# Mutating a nanobody against an archease protein

The target is a bacterial archease domain-containing protein.

Target sequence: MPTLPHWQHFPHQADMGVRGHGETQAQAFEQAALAMTAVVTDPAGIEPREVIEIHCEAPETEILLYDFLNALVYEMAVGKRLFSRFEVRIEGEKLSATAWGEPVDVARHQPAVEVKGATFTQLQVARQPDGQWMAQCVLDI

Starting nanobody, numbered sequentially along the chain: EVQLVESGGGLVQTGDSLRLSCAASGSTSDIFEMAWFRQAPGKQRELVARVTSDGRTDYADFAKVRFTISRDTAKQTVYLQMSSLRPEDTAVYYCAVRVGSSRYWGQGTQVTVSS

Every structure and binding outcome here is a computed prediction, with no laboratory measurement behind it.

## CDR1, CDR3 and the target's helical surface

Would you keep the F32W design or drop it?

Result: Keep it; predicted binding improves. In the binder's CDR1, F32 rests against target Y74. Tryptophan holds that contact and also reaches target V78, while binder F37 picks up target F120 and a few other contacts come and go. The larger side chain may cover this helical patch better, though the gain cannot be pinned on V78. F32W becomes the running best.

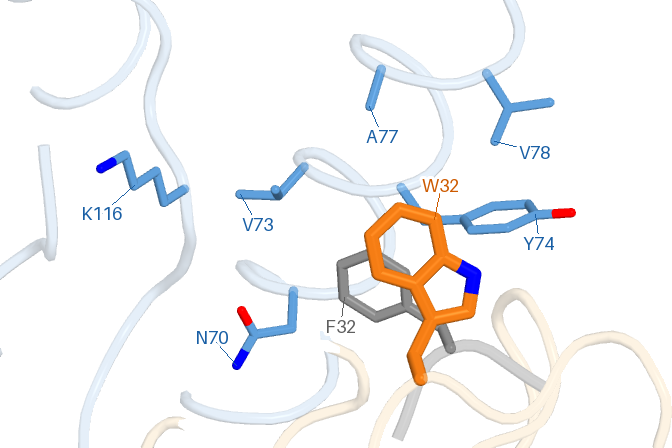
F32W near target Y74 and V78, with the old side chain in gray, the new one in orange and target residues in blue. Dashes in these pictures mark polar contacts in a single prediction; a bond that most other predictions lack is treated as absent in the text.

What happens to binding when the binder also carries G100F?

Result: Predicted binding deteriorates sharply. G100, in CDR3, only grazes target Y74, and with phenylalanine there the binder has no reliable modelled position on the target. Glycine may be needed for its small size or for the unusual backbone angles it allows. G100 stays.

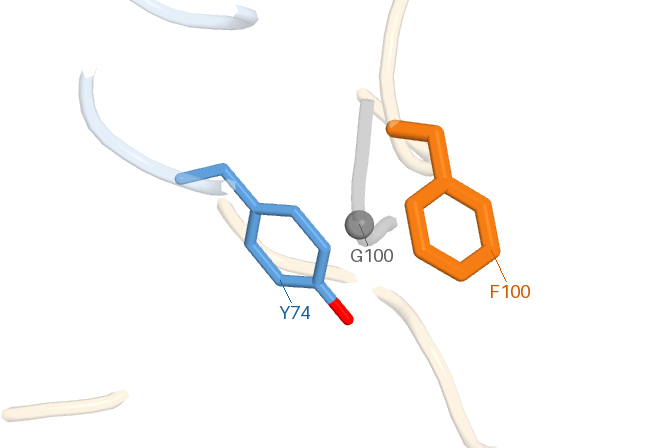
G100F in the binder's CDR3, beside target Y74.

Would you expect S101N to help this binder engage the target?

Result: No, modelled engagement seems unaffected. Serine in this CDR3 position sits against target A71. Asparagine does the same and adds a hydrogen bond to target E75. That bond brings no clear benefit, perhaps because both groups give up bonds to water to form it. The mutation is not carried forward.

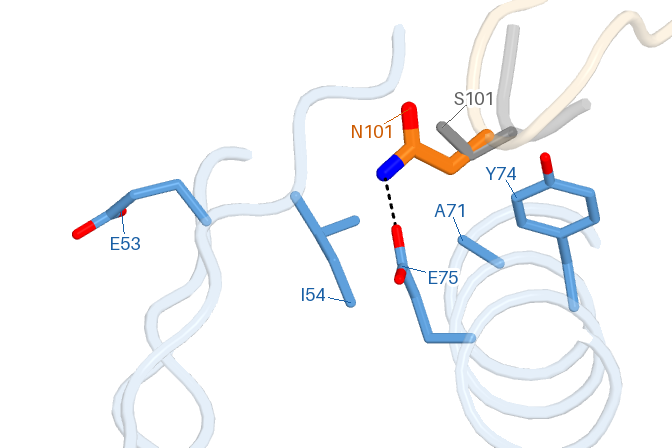
S101N with target A71, Y74 and E75.

True or false: R98N would cost the binder some of its predicted binding.

Result: True, the computed binding is weaker. In CDR3, R98 forms a salt bridge with target D67 and leans on target N70. Asparagine is shorter and uncharged, so it probably cannot do the same work, but this design's placement is too uncertain to read contacts from. R98 stays.

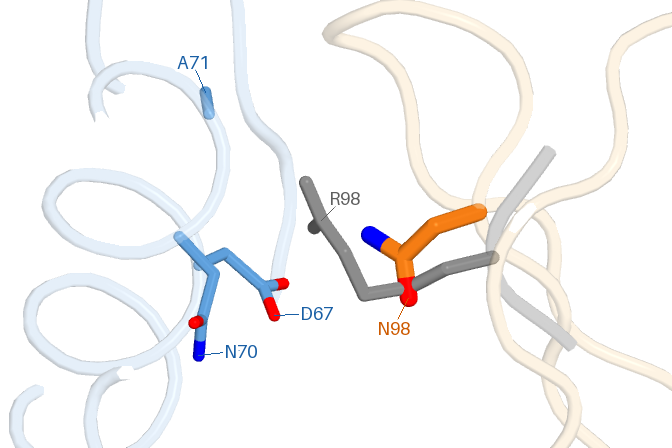
R98N facing target D67, N70 and A71.

Does G100T bring about stronger predicted binding than that of the running best?

Result: No, modelled binding weakens greatly. The light touch of glycine on target Y74 gives way to a complex with no dependable arrangement. Threonine is much smaller than phenylalanine and is polar, so the trouble goes beyond large, greasy rings. The mutation is dropped.

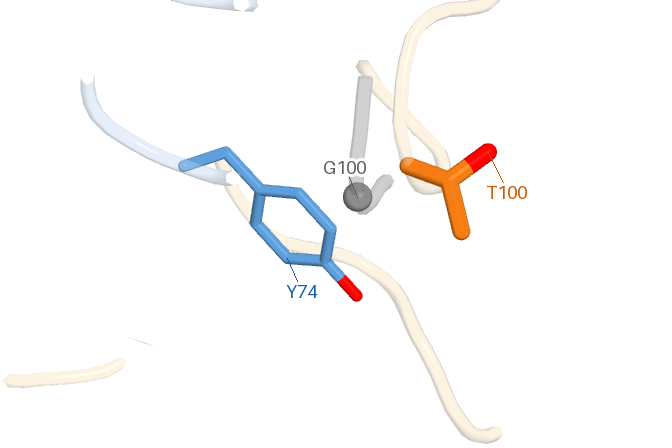
G100T next to target Y74.

Does G100Y make this nanobody a weaker binder in the predictions?

Result: Yes, it is predicted to be far weaker. Tyrosine could in principle stack on target Y74, which glycine only brushes, yet no convincing bound structure emerges. Adding a hydroxyl to the ring does nothing to rescue it, and F32W remains the running best.

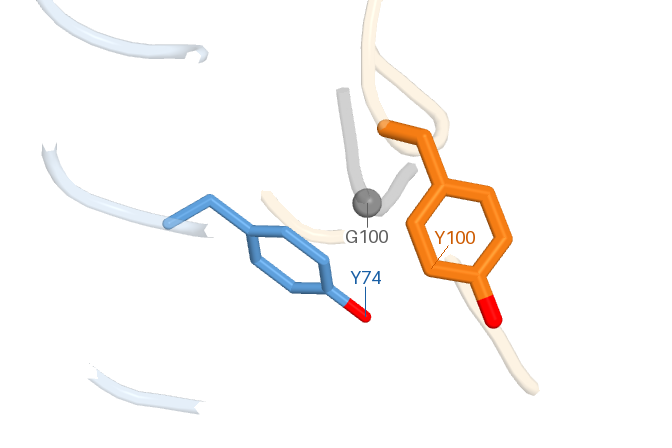
G100Y alongside target Y74.

Would you keep the S101P design or drop it?

Result: Keep it; predicted binding improves greatly. Where serine lies against target A71, proline lies against both A71 and Y74. Its nonpolar ring suits a methyl group and an aromatic face, and its restricted backbone may hold CDR3 in a shape that fits the helix. The running best is now F32W+S101P.

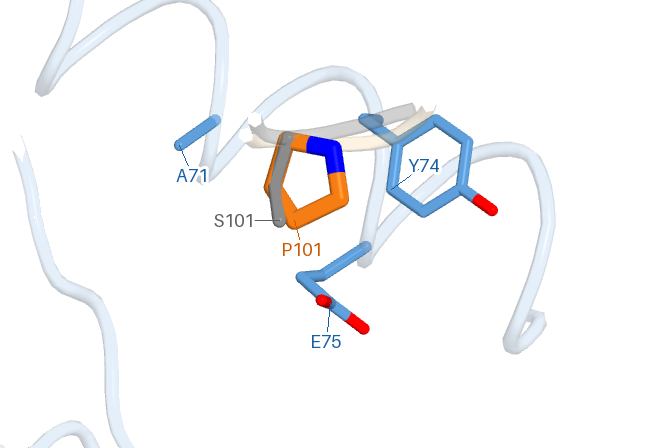
S101P among target A71, Y74 and E75.

What happens to binding when the binder carries R98H?

Result: Binding is expected to deteriorate badly. In the current running best, R98 rests on target N70; with histidine, the binder cannot be placed with any certainty. Like asparagine, histidine lacks arginine's reach and dependable positive charge, either of which may matter near the target's acidic D67. Arginine is retained.

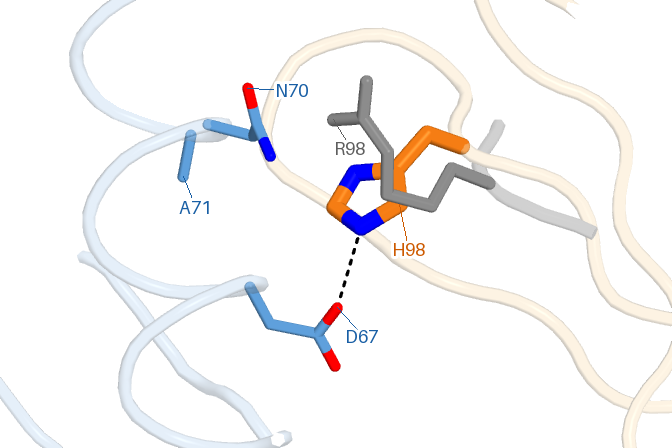
R98H near target D67, N70 and A71.

Would you expect G100I to help this binder engage the target?

Result: No, it is predicted to hinder engagement severely. Glycine's glancing contact with target Y74 is traded for a branched, nonpolar side chain, and no trustworthy complex results. Even with proline next door, the loop seems to need glycine's compactness or backbone freedom, and it keeps G100.

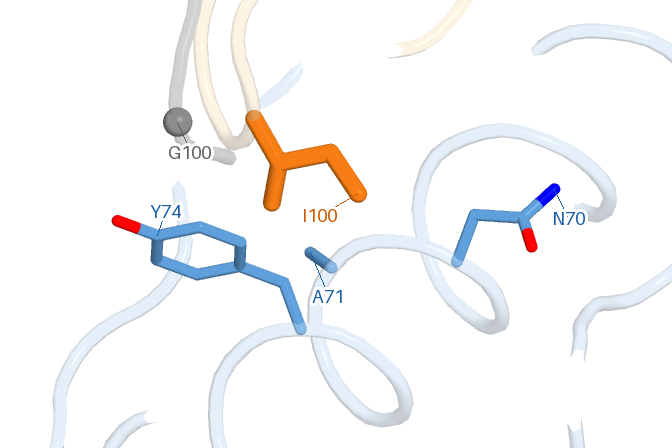
G100I with target N70, A71 and Y74.

True or false: P101A would cost the binder some of its predicted binding.

Result: True, much of the modelled binding is lost. Proline sits snugly on target A71 and Y74, whereas alanine only skims those residues and target H55. Binder W32 also slips off target V78, and new contacts from binder R56 and R98 do not compensate. Being nonpolar is apparently not enough, so P101 stays.

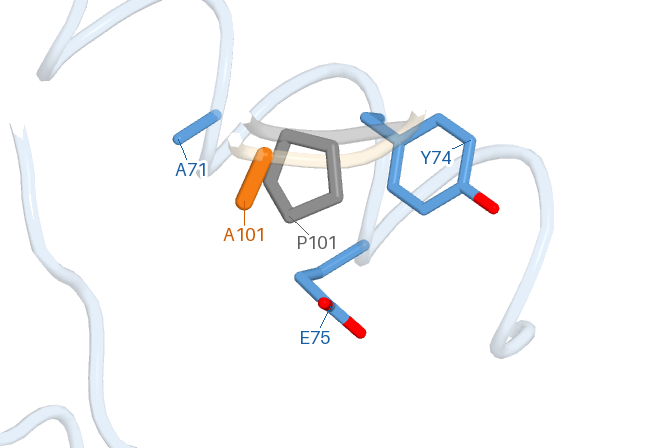
P101A opposite target A71, Y74 and E75.

## CDR2 and the target's F120 loop

Does D58E bring about stronger predicted binding than that of the running best?

Result: Yes, the computed binding is much stronger. In CDR2, D58 hardly reaches target T119 and F120. Glutamate settles against both, and hydrogen bonds to the backbone of F120 and T121 and to the T121 side chain. The charge is unchanged, so the extra methylene probably helps by bringing the carboxylate within range of the loop.

Elsewhere, binder R50 closes in on target Y66 and F120, and binder R45 on target E60. Binder W32 loses target V78, which suggests that contact is dispensable. The running best becomes F32W+D58E+S101P.

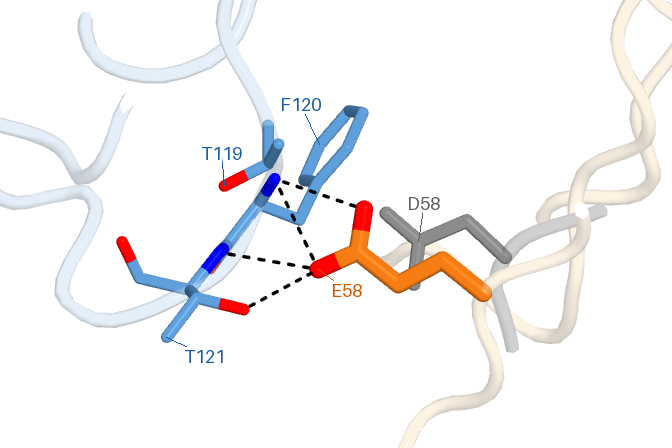
D58E beside target T119, F120 and T121.

Does R50M make this nanobody a weaker binder in the predictions?

Result: No, predicted binding is about the same. R50, also in CDR2, hydrogen bonds to target Y66 and lies against both Y66 and F120. Methionine retains only the F120 contact, and binder R56 eases away from target K116. A long side chain against F120 may count for more here than charge or the hydrogen bond. With nothing gained, R50 stays.

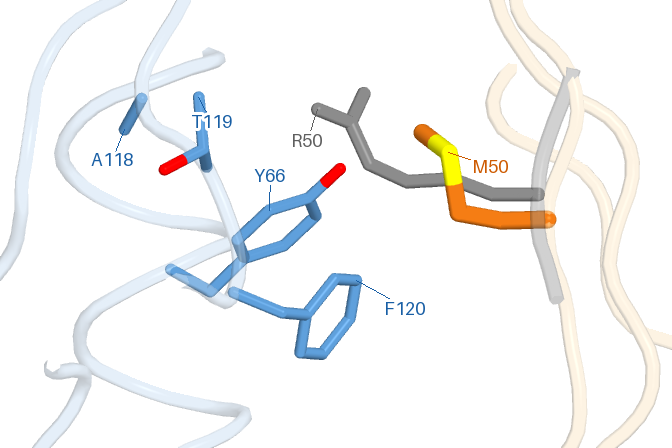
R50M with target Y66, A118, T119 and F120.

## CDR1 and CDR3 around target Y66 and Y74

Would you keep the E33Y design or drop it?

Result: Drop it; predicted binding suffers heavily. E33, in CDR1, both touches target Y66 and hydrogen bonds to it. The tyrosine design finds no reliable placement. Its ring may crowd the site, or the lost negative charge may matter; this one mutation cannot separate the two.

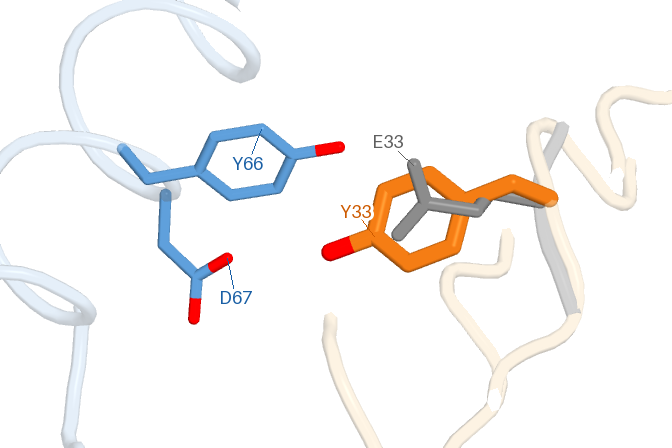
E33Y, overlaid on the earlier design's pose, near target Y66 and D67.

What happens to binding when the binder carries P101T?

Result: Modelled binding falls steeply. Threonine still meets target A71 but trades target Y74 for E75. Binder D30 also loses its hydrogen bond to Y74, and binder R45 and R50 shed contacts. A new salt bridge from binder R98 to target D67 does not make up the difference. Proline stays, and its advantage again seems to lie in rigidity, close contact with Y74, or both.

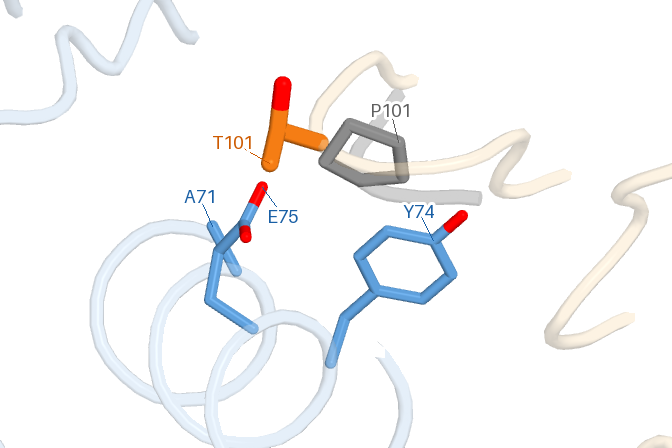
P101T near target A71, Y74 and E75.

Would you expect W32R to help this binder engage the target?

Result: No, predicted engagement is roughly unchanged. Tryptophan rests on target Y74, and so does arginine. Arginine's long chain and flat, charged tip can both lie against an aromatic ring, which may explain why it serves about as well. The running best keeps W32.

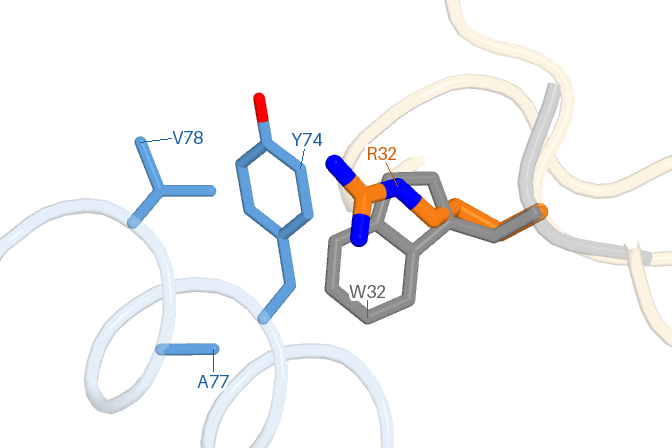
W32R with target Y74, A77 and V78.

## The whole interface

The best design overall is F32W+D58E+S101P. It is predicted to bind far better than the starting nanobody, and its interface is modelled with confidence.

Final sequence: EVQLVESGGGLVQTGDSLRLSCAASGSTSDIWEMAWFRQAPGKQRELVARVTSDGRTEYADFAKVRFTISRDTAKQTVYLQMSSLRPEDTAVYYCAVRVGPSRYWGQGTQVTVSS

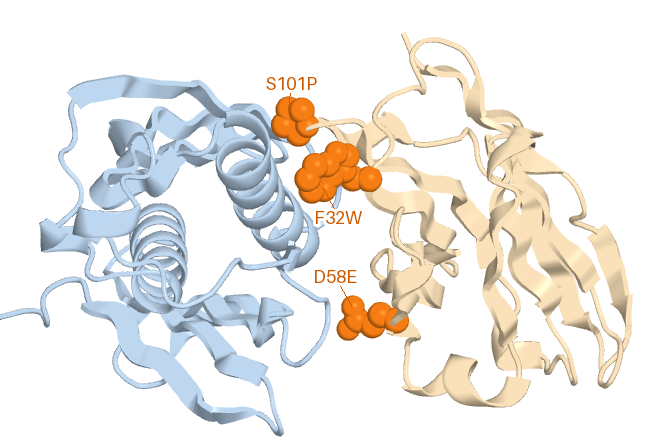
The final complex, with the target in pale blue, the binder in pale orange and the side chains of W32, E58 and P101 as orange spheres.

Along the target's helical surface, the predictions favor close packing around A71 and Y74. Proline at binder position 101 does much better there than serine, alanine or threonine, while asparagine only matches serine. Binder position 32 suits a large side chain that can lie on target Y74: tryptophan beats phenylalanine, and arginine is comparable to tryptophan.

At the target's T119–T121 loop, the predictions favor glutamate at binder position 58, long enough to hydrogen bond to the backbone. Binder position 50 accepts arginine or methionine against target F120. The binder's framework residues F37, Q44, R45, L47 and W105 together cover target P59, E60, I63 and F120, and binder R56 pairs with target D140, but no mutation tests their importance.

The predictions also favor keeping the binder's E33 by target Y66, its R98 by target D67 and N70, and its glycine at 100. The mutations to avoid there are tyrosine at 33, asparagine or histidine at 98, and aromatic or branched side chains at 100, where a residue that scarcely meets the target proves hard to replace.